# Substitutions in a minibinder against a DUF2004 protein

The starting design is a 64-residue minibinder that lays two helices across the strands and adjoining loops of a DUF2004 domain-containing protein from Bacteroidota.

Target sequence: MEQFELPYFGKVDVDRLTEEQEYMEIDFQGRKVILMWFAEEINETYFQNAKTILDDLDTFDKNNLSLLYQEFDNSEDKTVLEYLEYHLEEMHEKFTKIIGDSSTKSEKTQKLLHALKLKAIAFHDDEIVPDYVLNQEISDQVLGIYINENLEKRIAWES

Starting design: MKELYRIYEEMKSNIKRLIYAAIEAKEKVSPEDREELQEVISKLFRIHKEMRALYEELKKELEQ

This is the structural model for those sequences.
Amino acid sequence: MEQFELPYFGKVDVDRLTEEQEYMEIDFQGRKVILMWFAEEINETYFQNAKTILDDLDTFDKNNLSLLYQEFDNSEDKTVLEYLEYHLEEMHEKFTKIIGDSSTKSEKTQKLLHALKLKAIAFHDDEIVPDYVLNQEISDQVLGIYINENLEKRIAWES
Amino acid sequence: MKELYRIYEEMKSNIKRLIYAAIEAKEKVSPEDREELQEVISKLFRIHKEMRALYEELKKELEQ
């Protein structure tokens, strides 16, 4: 395990990550993103998944956003839509810059959708979870994408 | 079992959100206070780890 190397974290064994460097803030496209390490026991598949993600964060982010955009239109699972409508209804005046002159609720939620940003990636034992937010100084509400060992994804509104 | 898992996931999420808040606060406090806040952040990571260990033990006991 000491010969494993991850982007940003460097040469790692799991004990060092969980005791000495539980998280780090990185510069991603001019924004700060938090990498958080919660995993205590990982296998080679997990390590390869983590390495693949960290080697190309831009592609990872774009794929996750594409999923969120698709799920916004999902009539069977309205998690993404409800997350955005909550912010429109509860915090409308705090997002006026993003919403602009939009006249309908649908247009307003669509603009909020495209304002989602990657805040952090949490590395758990059995899942890797990128978190997406609107504005961390305004809202503590998080959309998490839970990615298992088989790279299957589910979305949850973490409130 | 579904109820236990759901409760555990909610607790995990809440600790993570506390970590986010603490990291944000650390950028806004004095250098002296940053060290204390970092110790709190490390404790939150430890609580998350211990909570997972307890959940796995409880799950094993209930599955027998």
């Amino acid at each position: 395990m000491e010969q494993f190397e991850l982007p940003y974290f460097g040469k790692v064994d799991v004990d060092r990550l969980t005791e000495e460097q539980e998280y780090m803030e990185i510069d991603f496209q001019g924004r700060k993103v938090i990498l958080m390490w919660f995993a205590e026991e990982i296998n080679e598949t997990y390590f390869q998944n983590a390495k693949t993600i960290l080697d190309d964060l831009d592609t990872f982010d774009k794929n996750n956003l594409s999923l969120l955009y698709q799920e916004f239109d999902n009539s069977e699972d309205k998690t993404v839509l409800e997350y955005l409508e909550y912010h429109l209804e509860e915090m409308h005046e705090k997002f006026t810059k993003i919403i602009g002159d939009s006249s309908t609720k649908s247009e307003k939620t669509q603009k909020l959708l495209h304002a989602l940003k990657l805040k952090a990636i949490a590395f758990h034992d059995d899942e890797i979870v990128p978190d997406y937010v609107l504005n961390q100084e305004i809202s503590d509400q998080v959309l998490g994408i839970y990615i298992n060992e088989n790279l299957e994804k589910r979305i949850a509104w973490e409130s | 079992m579904k109820e236990l898992y759901r409760i555990y996931e909610e607790m995990k999420s809440n600790i993570k959100r506390l970590i986010y808040a603490a990291i944000e606060a650390k950028e806004k406090v004095s250098p002296e206070d940053r060290e204390e806040l970092q110790e709190v952040i490390s404790k939150l990571f430890r609580i998350h780890k211990e909570m997972r260990a307890l959940y796995e033990e409880l799950k094993k006991e209930l599955e027998q």

The binder's I19, Y20, I23, I41 and F45 cover a hydrophobic patch formed by target Y23, I34, M36 and F38. Around it, binder K16, R17, K49 and R52 pair with acidic side chains. All structures and binding changes described here come from computation rather than laboratory measurement. Each variant is built on and compared with the reference, the best design so far, which is initially the starting design.

## K to P at position 26, F to Y at position 45

Binder K26 hydrogen-bonds to target Y23, and F45 rests against target E22, Y23, M36 and F38. The substitutions reduce predicted affinity and are dropped. P26 makes no stable contact, while Y45 gains a hydrogen bond to the target's E22 backbone but leaves M36. Either loss may contribute, as may proline's tendency to disrupt helices.

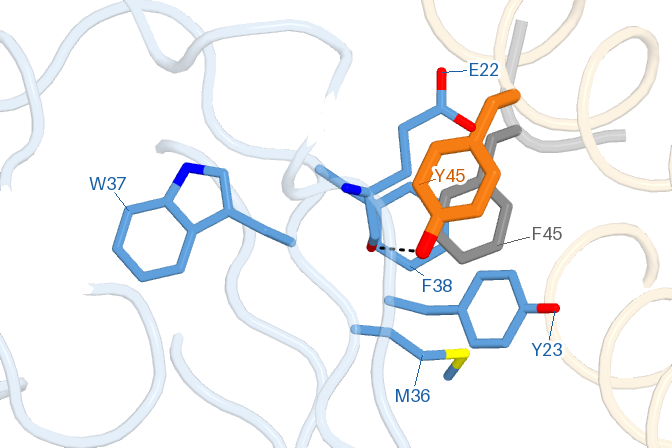
F to Y at position 45 near target Y23, M36 and F38, with the old side chain gray, the new one orange and target residues blue. The close-ups each come from a single predicted structure, whose polar contacts are dashed; the text counts only contacts that most of the models share.

## R to H at position 17, S to T at position 42

Binder R17 forms a salt bridge with target D140 and hydrogen-bonds to the D140 and S159 backbones; S42 grazes target E22. With both substitutions in place, predicted binding stays level, and the reference stands. H17 meets target V142 and T42 hydrogen-bonds to target E22, perhaps offsetting the lost arginine contacts.

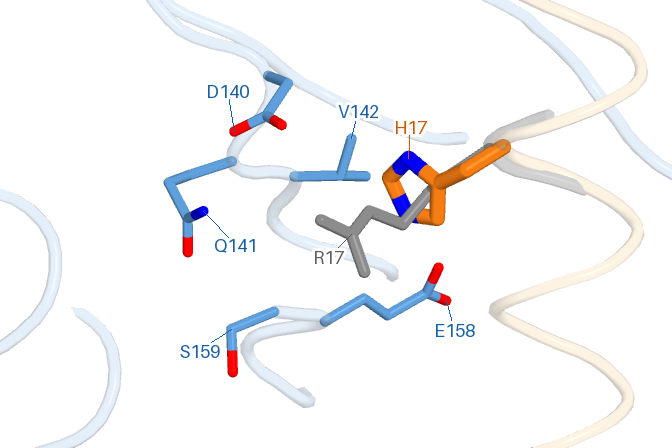
R to H at position 17, with target D140, V142 and S159.

## E to S at position 24, F to K at position 45

Binder E24 lies near the like-charged target E137, and F45 covers the hydrophobic patch. If both substitutions are applied, binding is expected to stay flat, so the reference is unchanged. S24 has no lasting partner, while K45 still touches target F38 and hydrogen-bonds to the E22 and W37 backbones. These bonds, or reduced repulsion, may compensate for the missing ring.

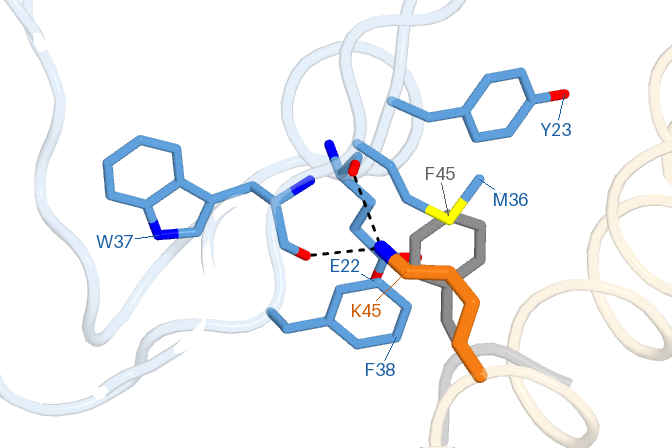
F to K at position 45, with target E22, W37 and F38.

## K to E at position 16, K to L at position 49

Binder K16 touches target M36 and forms salt bridges with D131 and E158; K49 pairs with target E40. With these substitutions, predicted binding comes out far weaker than for the reference, which is retained. The variant cannot be placed reliably on the target, so its contacts are unknown. Repulsion between binder E16 and the target's acids is a plausible cause.

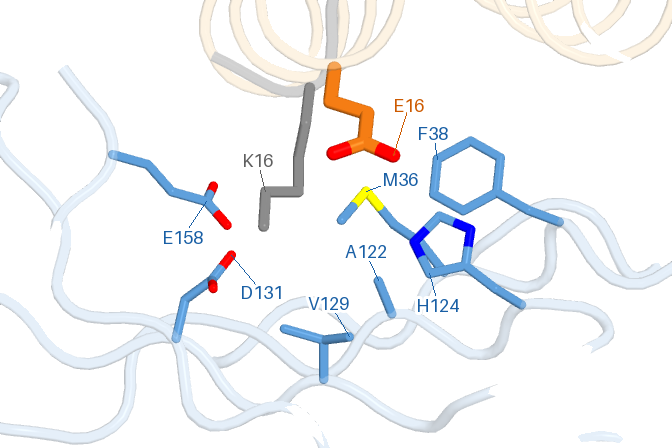
K to E at position 16, with target M36, D131 and E158.

## S to R at position 42, H to K at position 48

Binder S42 lightly contacts target E22, and H48 leans on target F38. The substitutions reduce modelled affinity and are discarded. Both new residues keep the same partners, so the contacts offer little explanation, although lysine may suit the aromatic neighbor less well.

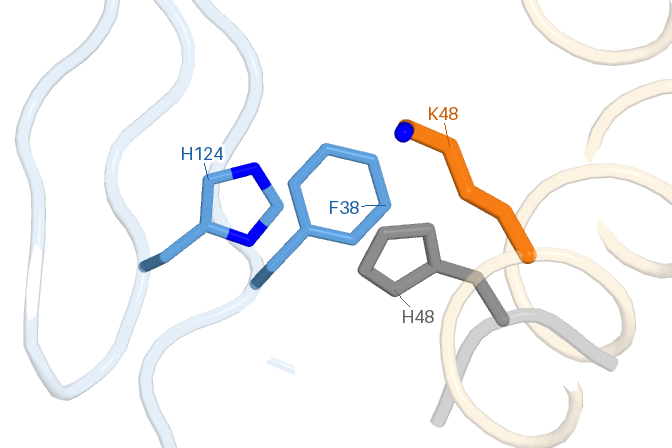
H to K at position 48, with target F38 and H124.

## N to E at position 14, F to Y at position 45

Binder N14 brushes target S159, and F45 sits on the hydrophobic patch. With the pair in place, computed binding falls, and the reference stays. E14 remains peripheral, while Y45 keeps target E22 and F38 but loses Y23 and M36. Two declines involving tyrosine suggest that its hydroxyl fits poorly, though neither isolates it.

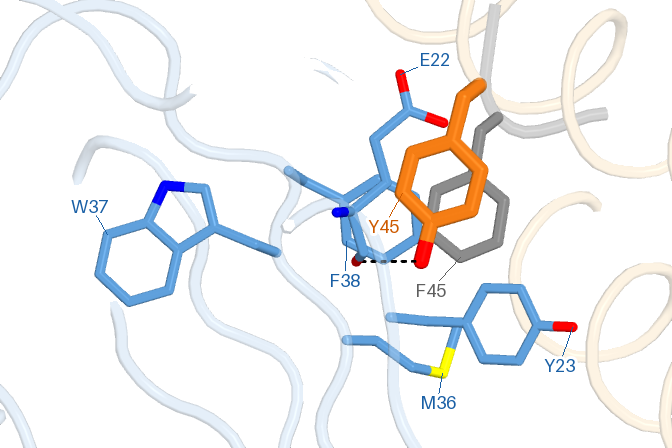
F to Y at position 45, with target E22, Y23, M36 and F38.

## H to Q at position 48, R to Y at position 52

Binder H48 contacts target F38, and R52 forms a salt bridge with target D125. If both substitutions are applied, binding is predicted to go up, and this variant becomes the reference. Q48 keeps the F38 contact, while Y52 lies against target H124 and E127 and hydrogen-bonds to both. A ring may fit this loop better than arginine does, but Q48 could also contribute.

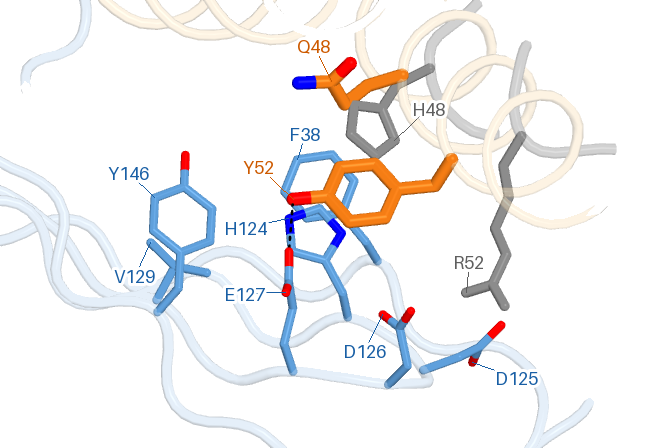
R to Y at position 52 and H to Q at position 48, with target F38, H124, D125 and E127.

## K to L at position 16, S to A at position 42

Binder K16 now hydrogen-bonds to target Y146 besides pairing with D131 and E158; S42 hydrogen-bonds to target E22. With these substitutions, modelled binding comes out weaker than for the reference, and neither is kept. L16 only skims target M36, D131 and V142, and A42 hardly reaches target E22. The lost polar interactions probably account for the decline.

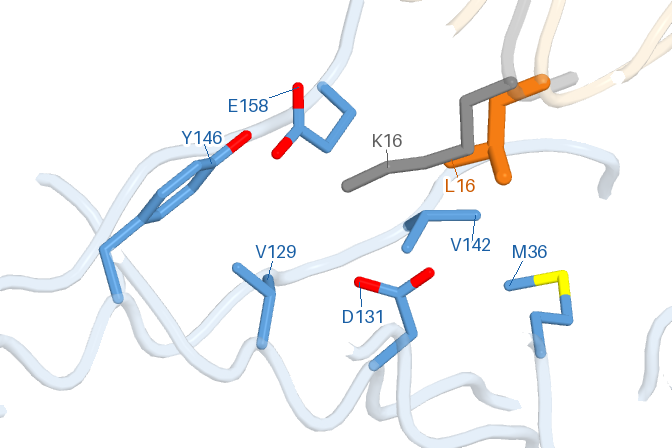
K to L at position 16, with target D131, Y146 and E158.

## Y to Q at position 20, E to N at position 56

Binder Y20 covers target I34, M36, K119 and A120 and hydrogen-bonds to D131; E56 lies near the acidic target D126. The substitutions are neutral with respect to predicted affinity and are not carried forward. Q20 retains target M36 and the D131 bond, while N56 has no regular partner. The ring at position 20 appears dispensable.

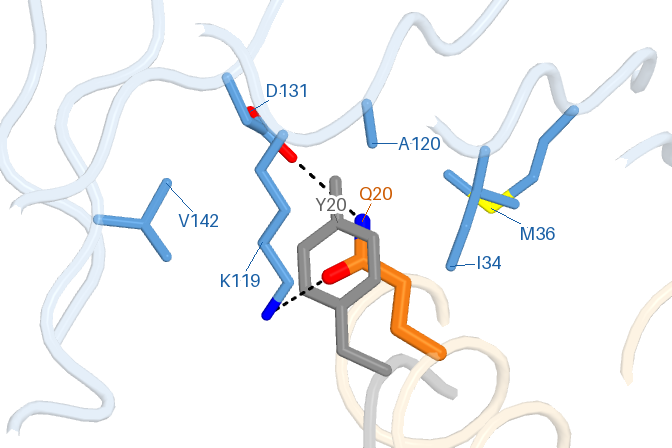
Y to Q at position 20, with target I34, M36 and D131.

## K to L at position 26, F to I at position 45

Binder K26 bonds to target Y23, and F45 spans target E22, Y23, M36 and F38. With both substitutions in place, predicted binding falls, leaving the reference unchanged. L26 cannot make the hydrogen bond, and I45 no longer reaches target M36. Either change could be responsible.

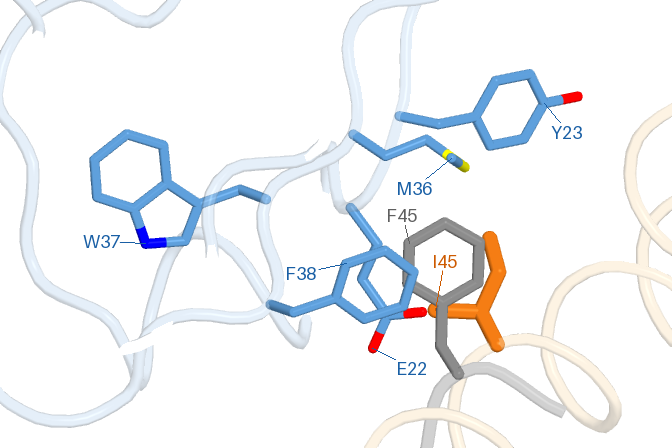
F to I at position 45, with target Y23, M36 and F38.

## R to A at position 34, Y to F at position 52

Binder R34 has no consistent target contact, while Y52 hydrogen-bonds to target H124 and E127. If both substitutions are applied, binding is expected to stay flat, and the reference stands. F52 settles against target D125 and D126, suggesting that the ring matters more than the hydroxyl.

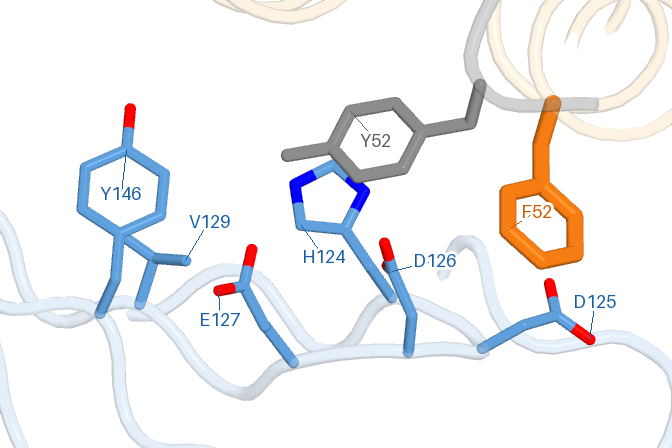
Y to F at position 52, with the target loop from H124 to E127.

## K to Y at position 16, E to A at position 56

Binder K16 engages target D131, Y146 and E158, and E56 sits near target D126. With these substitutions, computed binding comes out far weaker than for the reference, and both are dropped. Y16 contacts target M36, F38 and A122 and hydrogen-bonds to H124; A56 grazes target D126. The added packing apparently cannot replace the salt bridges.

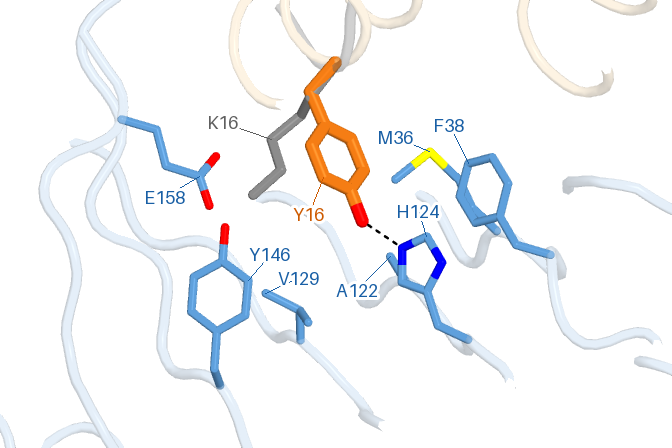
K to Y at position 16, with target M36, F38, A122 and H124.

## S to V at position 13, Q to K at position 48

Binder S13 hydrogen-bonds to target E158, and Q48 rests on target F38. The substitutions reduce predicted affinity and are discarded. V13 touches target E158 without the bond, and K48 contacts target F38 and H124. The lost bond may matter, as may lysine at 48, now present in two weaker variants.

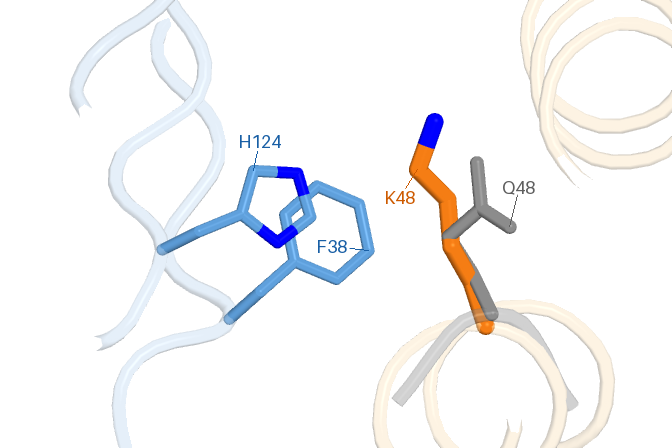
Q to K at position 48, with target F38 and H124.

## Y to Q at position 20, F to W at position 45

Binder Y20 and F45 both cover the hydrophobic patch, sharing target M36. With the substitutions in place, modelled binding falls, and the reference is retained. Q20 keeps only target M36, while W45 adds target W37 to phenylalanine's contacts. Since Q20 is tolerated in an earlier variant, the bulky tryptophan is the likelier cause, perhaps by shifting the first helix.

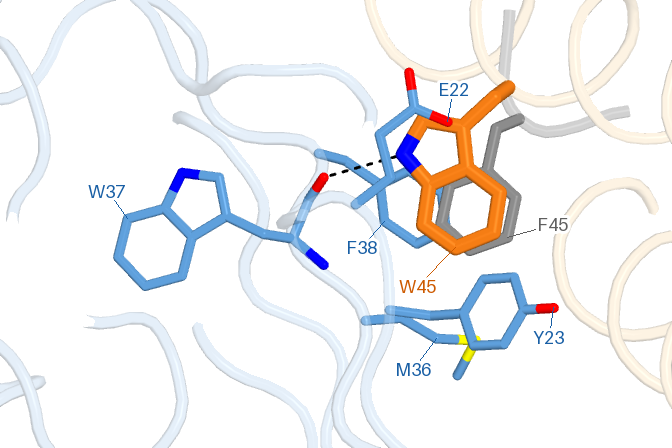
F to W at position 45, with target M36, W37 and F38.

## I to L at position 23, E to A at position 27

Binder I23 lies against target Y23 and I34, and E27 is near the acidic target E25. If both substitutions are applied, binding is predicted to go down, so neither is kept. L23 has the same partners and A27 removes a like-charge pairing, so these contacts do not explain the decline.

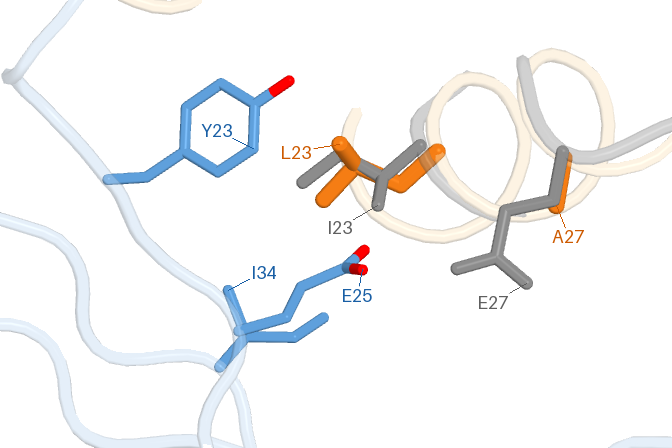
I to L at position 23 and E to A at position 27, with target Y23, E25 and I34.

## E to D at position 9, F to H at position 45

Binder E9 just reaches target R154, and F45 occupies the hydrophobic patch. With these substitutions, predicted binding comes out weaker than for the reference, which stands. D9 loses contact, while H45 bonds to the target's W37 backbone but leaves Y23. Histidine may fill this site less well than phenylalanine.

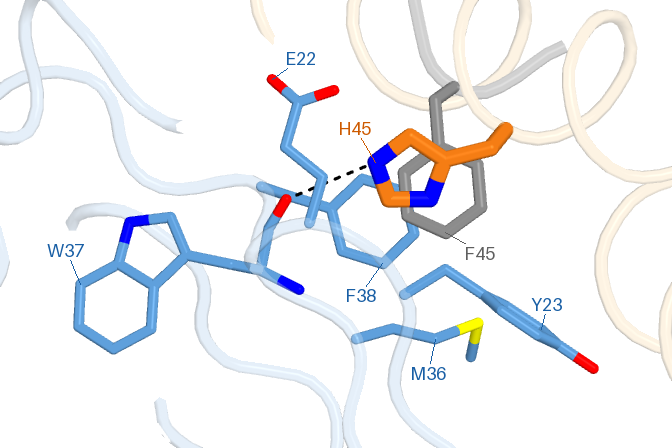
F to H at position 45, with target Y23, W37 and F38.

## K to R at position 16, P to G at position 31

Binder K16 interacts with target D131, Y146 and E158, whereas P31, in the binder's loop, has no stable target contact. The substitutions enhance predicted affinity, and the variant becomes the reference. R16 keeps the salt bridge to target D131 and the bond to Y146, and G31 stays off the interface. Arginine's broad charged group may span these partners better, though a loop effect cannot be excluded.

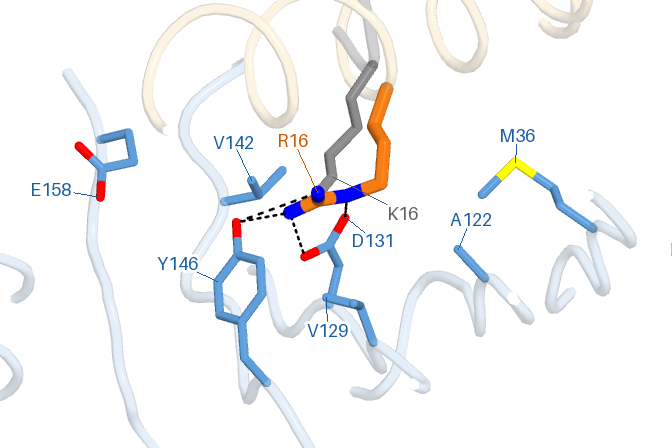
K to R at position 16, with target D131, Y146 and E158.

## E to D at position 10, R to Q at position 16

Binder E10 brushes target E158, and R16 holds target D131 and Y146. With both substitutions in place, computed binding falls sharply, and the reference stays. D10 loses contact, and Q16 only skims target M36, F38 and D131. The result again points to a need for positive charge at position 16.

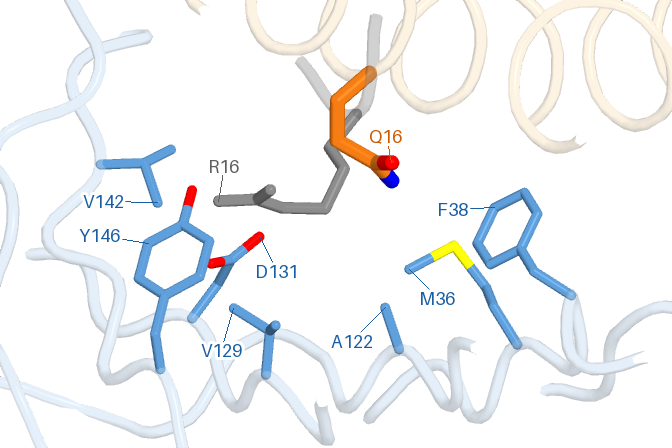
R to Q at position 16, with target M36, F38, D131 and Y146.

## E to R at position 9, Y to L at position 20

Binder E9 now forms a salt bridge with target R154, and Y20 lies on the patch, hydrogen-bonded to target D131. If both substitutions are applied, binding is expected to go up, making this variant the reference. R9 lies along target Y146 and A156 and pairs with E158, despite the nearby positive R154. L20 keeps target I34, M36, K119 and A120 without the D131 bond. The gain may reflect arginine's new contacts, leucine's fit or both.

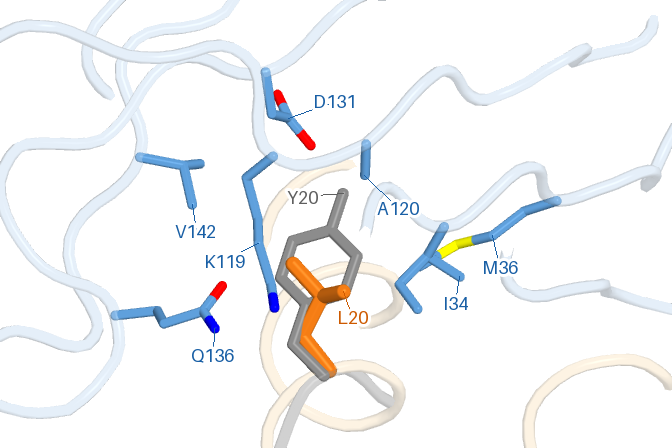
Y to L at position 20, with target I34, M36, K119 and A120.

## The final design

The best design overall carries E to R at position 9, K to R at 16, Y to L at 20, P to G at 31, H to Q at 48 and R to Y at 52. Its interface is modelled with confidence, and its predicted binding is far stronger than that of the starting design.

Final sequence: MKELYRIYREMKSNIRRLILAAIEAKEKVSGEDREELQEVISKLFRIQKEMYALYEELKKELEQ

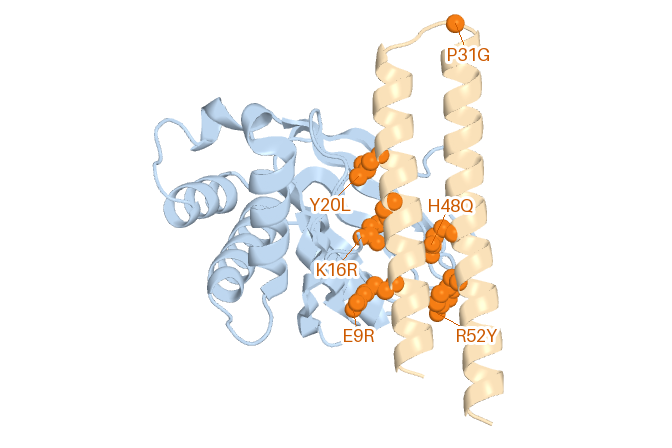
The final complex, with the target pale blue, the binder pale orange and side chains that differ from the start as orange spheres.

## What this target wants from a binder

The predictions favor a hydrophobic center bordered by positive charges. The clearest preference is for a long, positive side chain at binder position 16, facing target D131 and Y146. Every variant with E, L, Y or Q there has weaker predicted binding.

On the hydrophobic patch, the favored design uses binder L20, I23 and F45. Position 20 need not be aromatic. At position 45, variants with Y, I, W or H fare worse, and the one with K only holds level. At the edges, the predictions favor an aromatic ring at binder position 52 against the target's H124 to E127 loop, glutamine at 48 beside target F38, and arginine at 9 near target E158.

Because all substitutions come in pairs, these individual preferences are inferences. The predictions argue most strongly against removing the charge at position 16, and more tentatively against lysine at 48 or giving up the hydrogen bond from binder K26 to target Y23.